The target was the Complex 1 LYR protein domain-containing protein from Rhabditomorpha.

Target sequence: MSSAITKSAWVQLYKQLQKEAEKIPQYNYRSFYHRRIRDHFVANRAVKDVEQQKKLFQEAQKELESLKRQVVFCSLYPHNKTIVEQKLGH

Starting binder: SLVFPIVPILIAGTIAEVIKLLKEGKPEEALETVQDRKRNILNLILEELKKAEEEGDEEEIDRLDDLSLAVLDIFYDLIEIVDKAIEEKEAAQ

A model of the two together, with the target as the first chain:
């Protein structure tokens, strides 16, 4: 299974990332994550090397899991997001 | 697939709803509406994507993926407009 990451797999992960980011209650952080996710997606689509594609896809999947935790913290502690992440060990 | 002509109509309807809510001073309700309409539209496209995948229709899959990306771009812009309205309302307090 050494195939390249398909366009559809990238689009599905992108949809998941954006769906998660929309849950952030703070508009500045929400806008930042929407833009960052889009910029990473555009950059990652340009990569042609299969092994680099797989690495970037794994990194994006890890970013999704990190974002889910960050959404929880932003929802509980809307003013001190970075401090909350440090205190809770995420 | 009927999502290709229907999705633009649903987006136009969402924009009209947002404009009305913003004029009424209800930007928080506008945000909830935009996010709900975005999820509904993306779910419609997802159902068509599942059918295209079952049929092995690669051209249709590609078109549906492009439609999904266009929906996300449009709604991102719309959400930013609504978010700015929320910020302006909070700053006036």

All structures and binding outcomes described here were computed, and none was measured in an experiment.

## Round 1: Asp65

Changing the binder's aspartate 65 to asparagine was predicted to destabilize the complex severely. Asp65, on helix 3, had rested against the target's Ser8 and Val11, and the variant could no longer be placed reliably. Asparagine keeps the size but removes the charge, so charge may have mattered, although those contacts alone did not explain the loss.

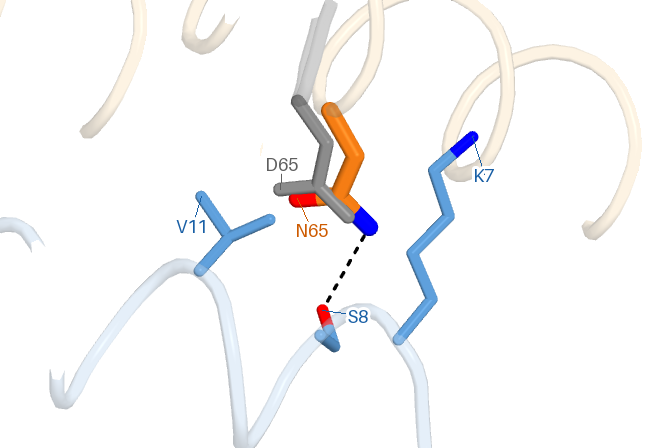
Aspartate 65 to asparagine, with the old side chain in gray, the new one in orange and the target's Lys7, Ser8 and Val11 in blue. Each close-up shows one of several predicted models, with close polar atoms joined by dashes; the text follows the consensus of the predictions, so the two can differ.

## Round 2: Leu46 and Glu90

Leucine 46 to isoleucine, together with glutamate 90 to arginine, left computed binding essentially unchanged. On binder helix 2, Leu46 had lacked a consistent partner, and isoleucine only grazed the target's Lys15. Position 90, on helix 3, made no lasting contact with either charge. The starting binder remained the parent sequence.

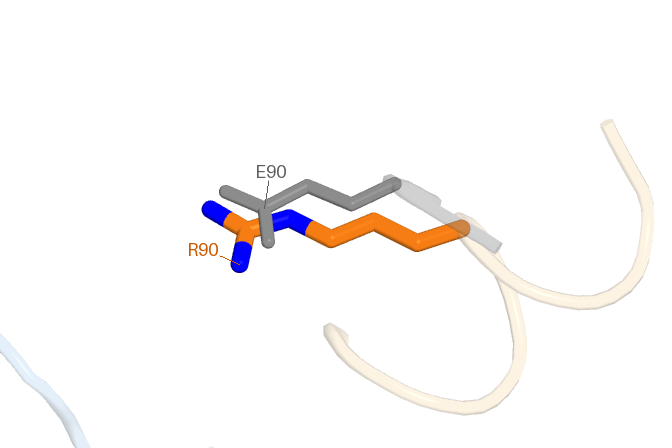
Glutamate 90 to arginine, with no target residue near enough to draw.

## Round 3: Asp66

With aspartate 66 changed to isoleucine, computed binding went down sharply. This helix 3 carboxylate had formed a salt bridge with the target's Lys7. A hydrocarbon cannot replace that pairing, which probably explains why the variant had no well-defined binding mode.

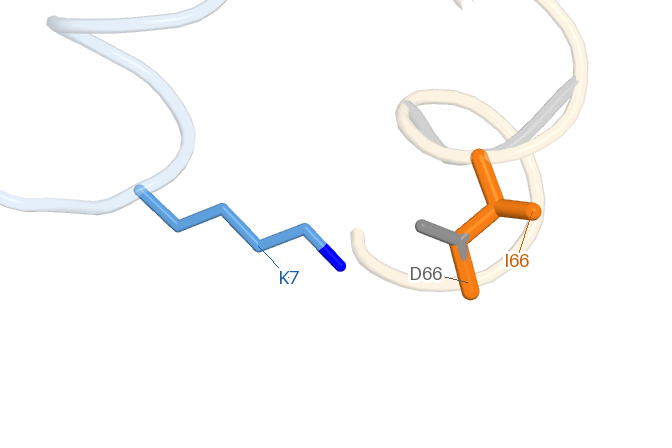
Aspartate 66 to isoleucine, overlaid on the parent's pose beside the target's Lys7.

## Round 4: Glu53 and Glu80

This round combined glutamate 53 to threonine with glutamate 80 to glutamine, and the predicted effect was strongly negative. The binder's Glu53 had only brushed the target's Ser8, whereas Glu80 had hydrogen-bonded to target Ser31 and formed a salt bridge with target Arg35. The variant's placement became uncertain. Neutralizing Glu80 seemed the likelier cause, but neither change was tested alone.

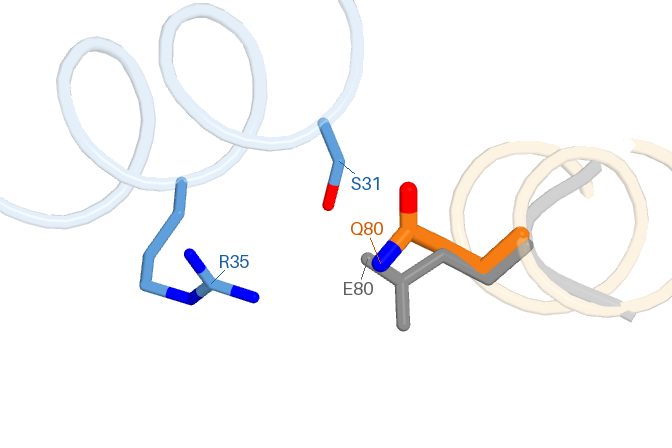
Glutamate 80 to glutamine, overlaid on the parent's pose with the target's Ser31 and Arg35.

## Round 5: Glu87

Glutamate 87 to methionine was far inferior by the score. Glu87, late in binder helix 3, had lain against the target's Tyr27, and no convincing complex emerged after the change. Methionine is usually comfortable beside an aromatic ring, so this contact offered no clear explanation.

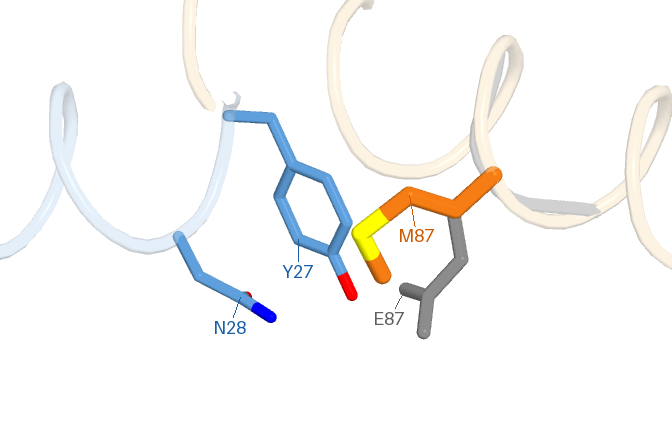
Glutamate 87 to methionine, superimposed on the parent's pose near the target's Tyr27 and Asn28.

## Round 6: Leu69

Changing leucine 69 to proline had a large negative predicted effect. The binder's Leu69 had nestled into a hydrophobic patch made by the target's Val11, Tyr14 and Phe41. Proline has less reach and lacks the amide hydrogen needed in mid-helix, so it probably both uncovered the patch and distorted helix 3. The variant found no dependable position.

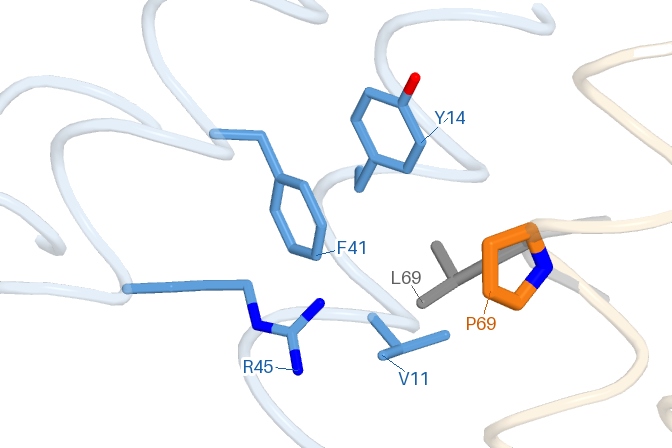
Leucine 69 to proline, overlaid on the parent's pose with the target's Val11, Tyr14, Phe41 and Arg45.

## Round 7: Lys38

Lysine 38 to phenylalanine was predicted to destabilize the complex greatly. From binder helix 2, Lys38 had formed a salt bridge with the target's Glu22. A phenyl ring offers that carboxylate no countercharge, a plausible reason why the binding geometry became unresolved.

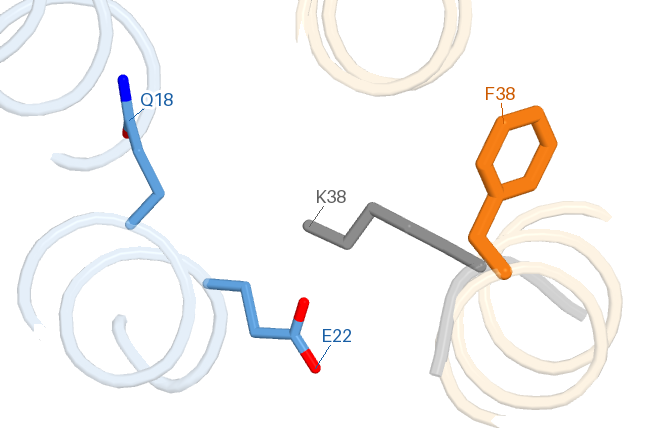
Lysine 38 to phenylalanine, superimposed on the parent's pose beside the target's Gln18 and Glu22.

## Round 8: Leu72

When leucine 72 was changed to phenylalanine, computed binding went down. Leu72, on helix 3, had leaned on the target's Tyr14, and the ring additionally reached Lys15 and Gln18. The binder's Tyr76 gained contact with target Arg38, but its Ser68 lost a hydrogen bond to target Lys15. The rigid ring may have disturbed the arrangement around that lysine, costing more than the added contact returned.

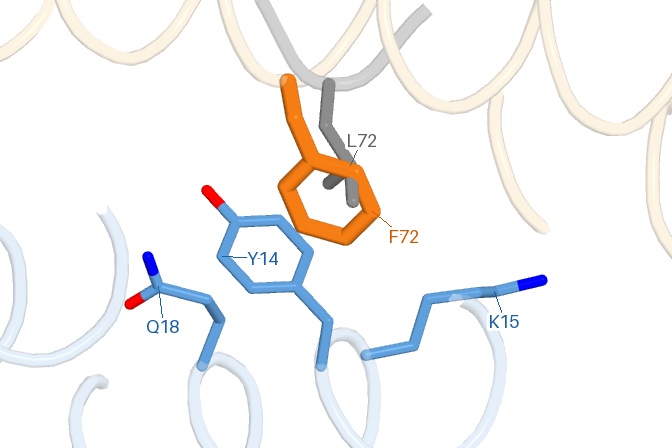
Leucine 72 to phenylalanine, with the target's Tyr14, Lys15 and Gln18.

## Round 9: Asp62

Aspartate 62 to leucine proved much inferior by the score. Like Asp66 a turn further along helix 3, the binder's Asp62 had been salt-bridged to the target's Lys7. Again a hydrophobic replacement left no trustworthy placement, suggesting that both carboxylates were needed. The parent sequence was still the starting binder.

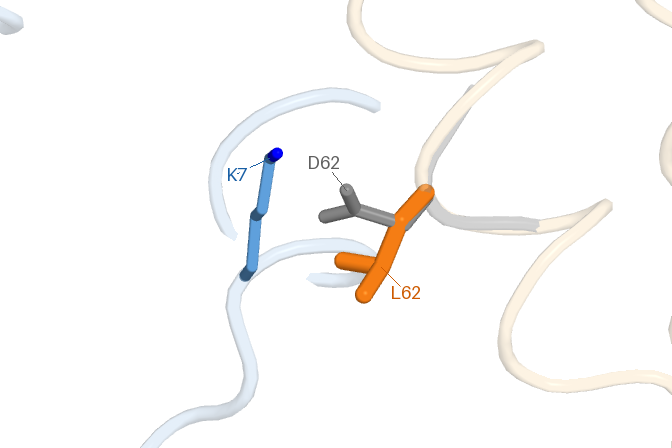
Aspartate 62 to leucine, overlaid on the parent's pose next to the target's Lys7.

## Round 10: Leu42 and Leu72

Leucine 42 to methionine and leucine 72 to methionine were together predicted to stabilize the complex. On binder helix 2, Met42 settled against the target's Lys15, where leucine had made no persistent contact. Met72 kept the contact with target Tyr14 and extended to Lys15 and Gln18.

Phenylalanine had reached the same residues, but this time the binder's Ser68 kept its hydrogen bond, perhaps because a flexible, unbranched chain fitted more easily. The gain could not be assigned to either methionine alone, and both entered the parent sequence.

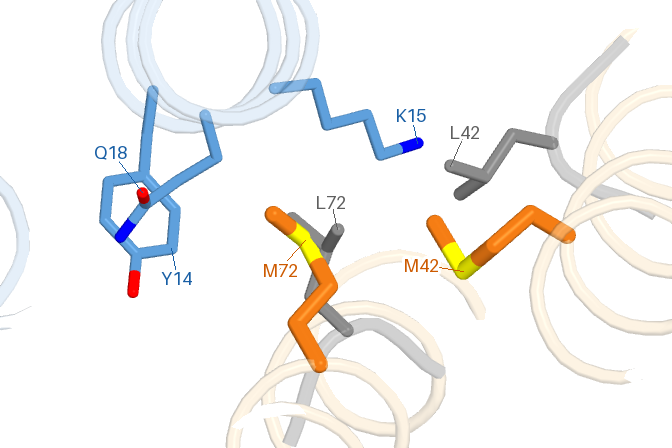
Leucine 72 to methionine and leucine 42 to methionine, with the target's Tyr14, Lys15 and Gln18.

## Round 11: Tyr76 and Asp83

Pairing tyrosine 76 to asparagine with aspartate 83 to phenylalanine sent computed binding steeply down. On binder helix 3, Tyr76 had covered the target's Gln18 and His34, while Asp83 had touched target Tyr27 and formed a salt bridge with target Arg30. The variant could not be positioned with any certainty. Losing the ring, the charge or both could have been responsible.

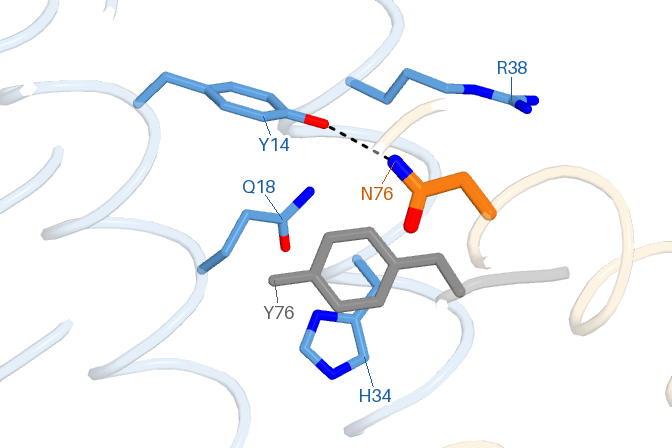
Tyrosine 76 to asparagine, with the target's Tyr14, Gln18, His34 and Arg38.

## Round 12: Met42

For methionine 42 to histidine, the predicted effect was negative. Histidine did not maintain the contact with the target's Lys15, presumably because a short, polar ring follows the lysine's aliphatic stem less well. Met42 stayed in the parent sequence.

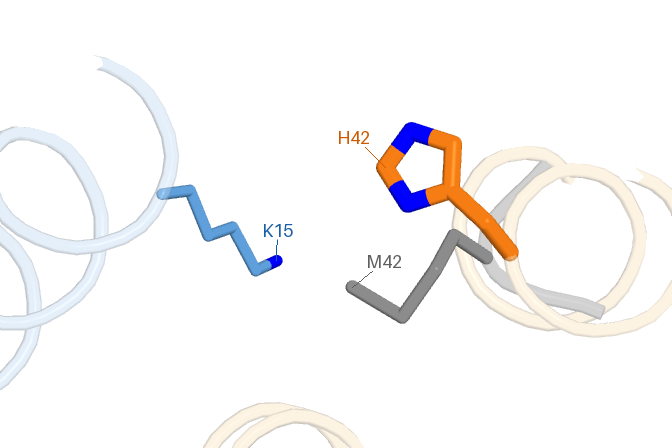
Methionine 42 to histidine, beside the target's Lys15.

## Round 13: Gln35

Glutamine 35 to tyrosine was superior by the score. Gln35, on binder helix 2, had only skimmed the target's Glu22. Tyrosine lay against target Glu22 and Arg30 and hydrogen-bonded to Arg30 and His34. A broad ring with a polar tip appeared well suited to this patch of charged and polar side chains, and Tyr35 was carried forward.

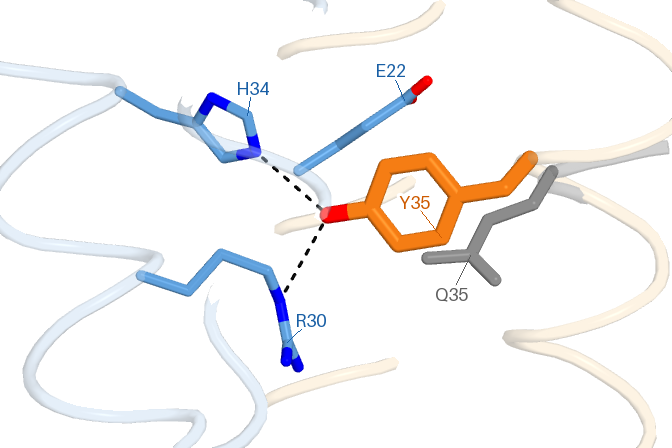
Glutamine 35 to tyrosine, with the target's Glu22, Arg30 and His34.

## Round 14: Leu46

With leucine 46 changed to aspartate, computed binding went up. A previously unengaged helix 2 position now formed a salt bridge with the target's Lys15. Elsewhere, the binder's Asp73 gained a backbone hydrogen bond to target Arg38, and its Asp65 lost contact with target Ser8. Isoleucine here had been part of a neutral pair, so the charge probably made the difference. Asp46 joined the parent sequence.

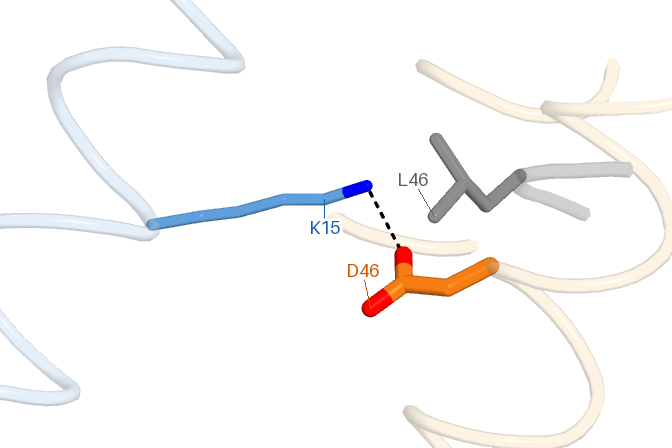
Leucine 46 to aspartate, beside the target's Lys15.

## Round 15: Glu32 and Tyr35

Glutamate 32 to arginine, combined with tyrosine 35 to glutamate, was predicted to destabilize the complex. Binder position 32 had no regular partner before or after, and Glu35 kept none of the tyrosine's interactions, possibly being repelled by the target's Glu22.

The binder also lost the contacts of Met42 with target Lys15 and of Ile86 with target Tyr27, along with Asp73's backbone hydrogen bond to target Arg38. Removing the tyrosine was the more obvious suspect, though the arginine could have contributed. Neither change was kept.

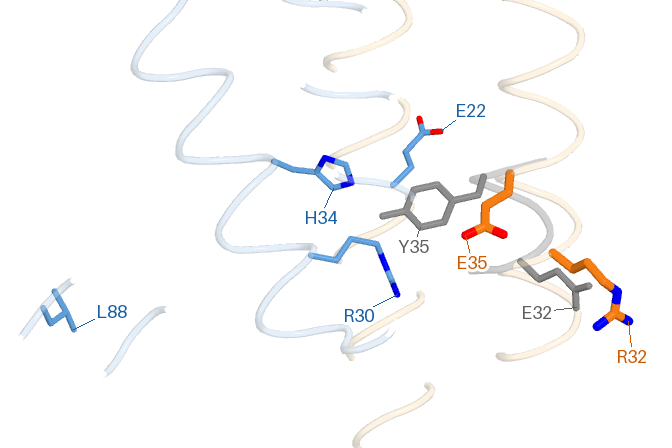
Tyrosine 35 to glutamate and glutamate 32 to arginine, with the target's Glu22, Arg30, His34 and Leu88.

## Round 16: Tyr35 and Lys38

Tyrosine 35 to valine and lysine 38 to glycine together had a strongly negative predicted effect. Valine scarcely reached the target's Glu22, and glycine gave up the salt bridge to it, possibly loosening binder helix 2 as well. The changes were not separated, but earlier rounds suggested that both positions mattered. The parent sequence was retained.

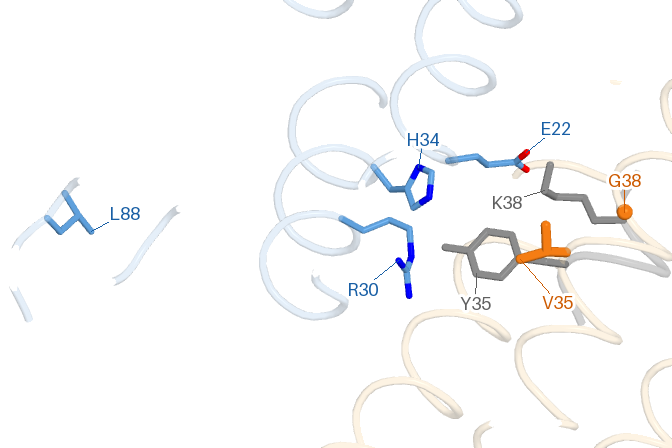
Tyrosine 35 to valine and lysine 38 to glycine, with the target's Glu22, Arg30, His34 and Leu88.

## What the predictions favored

The best design was the parent sequence from round 14, carrying glutamine 35 to tyrosine, leucine 42 to methionine, leucine 46 to aspartate and leucine 72 to methionine. It was far superior to the start by the score, and its interface was predicted with confidence.

Final binder: SLVFPIVPILIAGTIAEVIKLLKEGKPEEALETVYDRKRNIMNLIDEELKKAEEEGDEEEIDRLDDLSLAVMDIFYDLIEIVDKAIEEKEAAQ

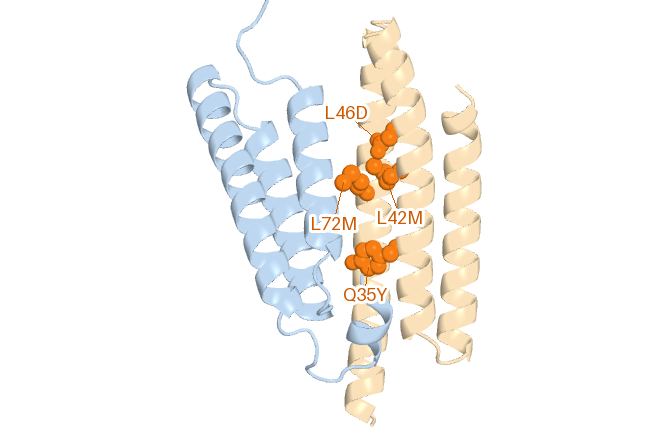
The whole final complex, with the target in pale blue, the binder in pale orange and the side chains that differ from the start as orange spheres.

The predictions favored a binder that met this target's basic helical face with carboxylates around a small hydrophobic center. On helix 3, Asp62 and Asp66 paired with target Lys7, Asp73 and Asp77 with target Arg38, and Glu80 with target Arg35. Between them, Leu69 and a flexible Met72 covered the area around target Tyr14, and an aromatic Tyr76 lay over target Gln18 and His34. The binder's Asp83, Ile86 and Glu90 gathered around target Tyr27. Several of these roles rested on modelled contacts or paired changes only.

On helix 2, the preferred side chains were a tyrosine at 35 for packing and hydrogen bonding, a lysine at 38 opposite target Glu22, and a methionine at 42 with an aspartate at 46 to engage target Lys15 through both packing and charge.

The predictions argued against trading salt bridges for hydrophobic side chains, and against proline at binder position 69, phenylalanine at 72 or histidine at 42. They also favored keeping the binder's Asp65 and Glu87, even though their contacts did not show why.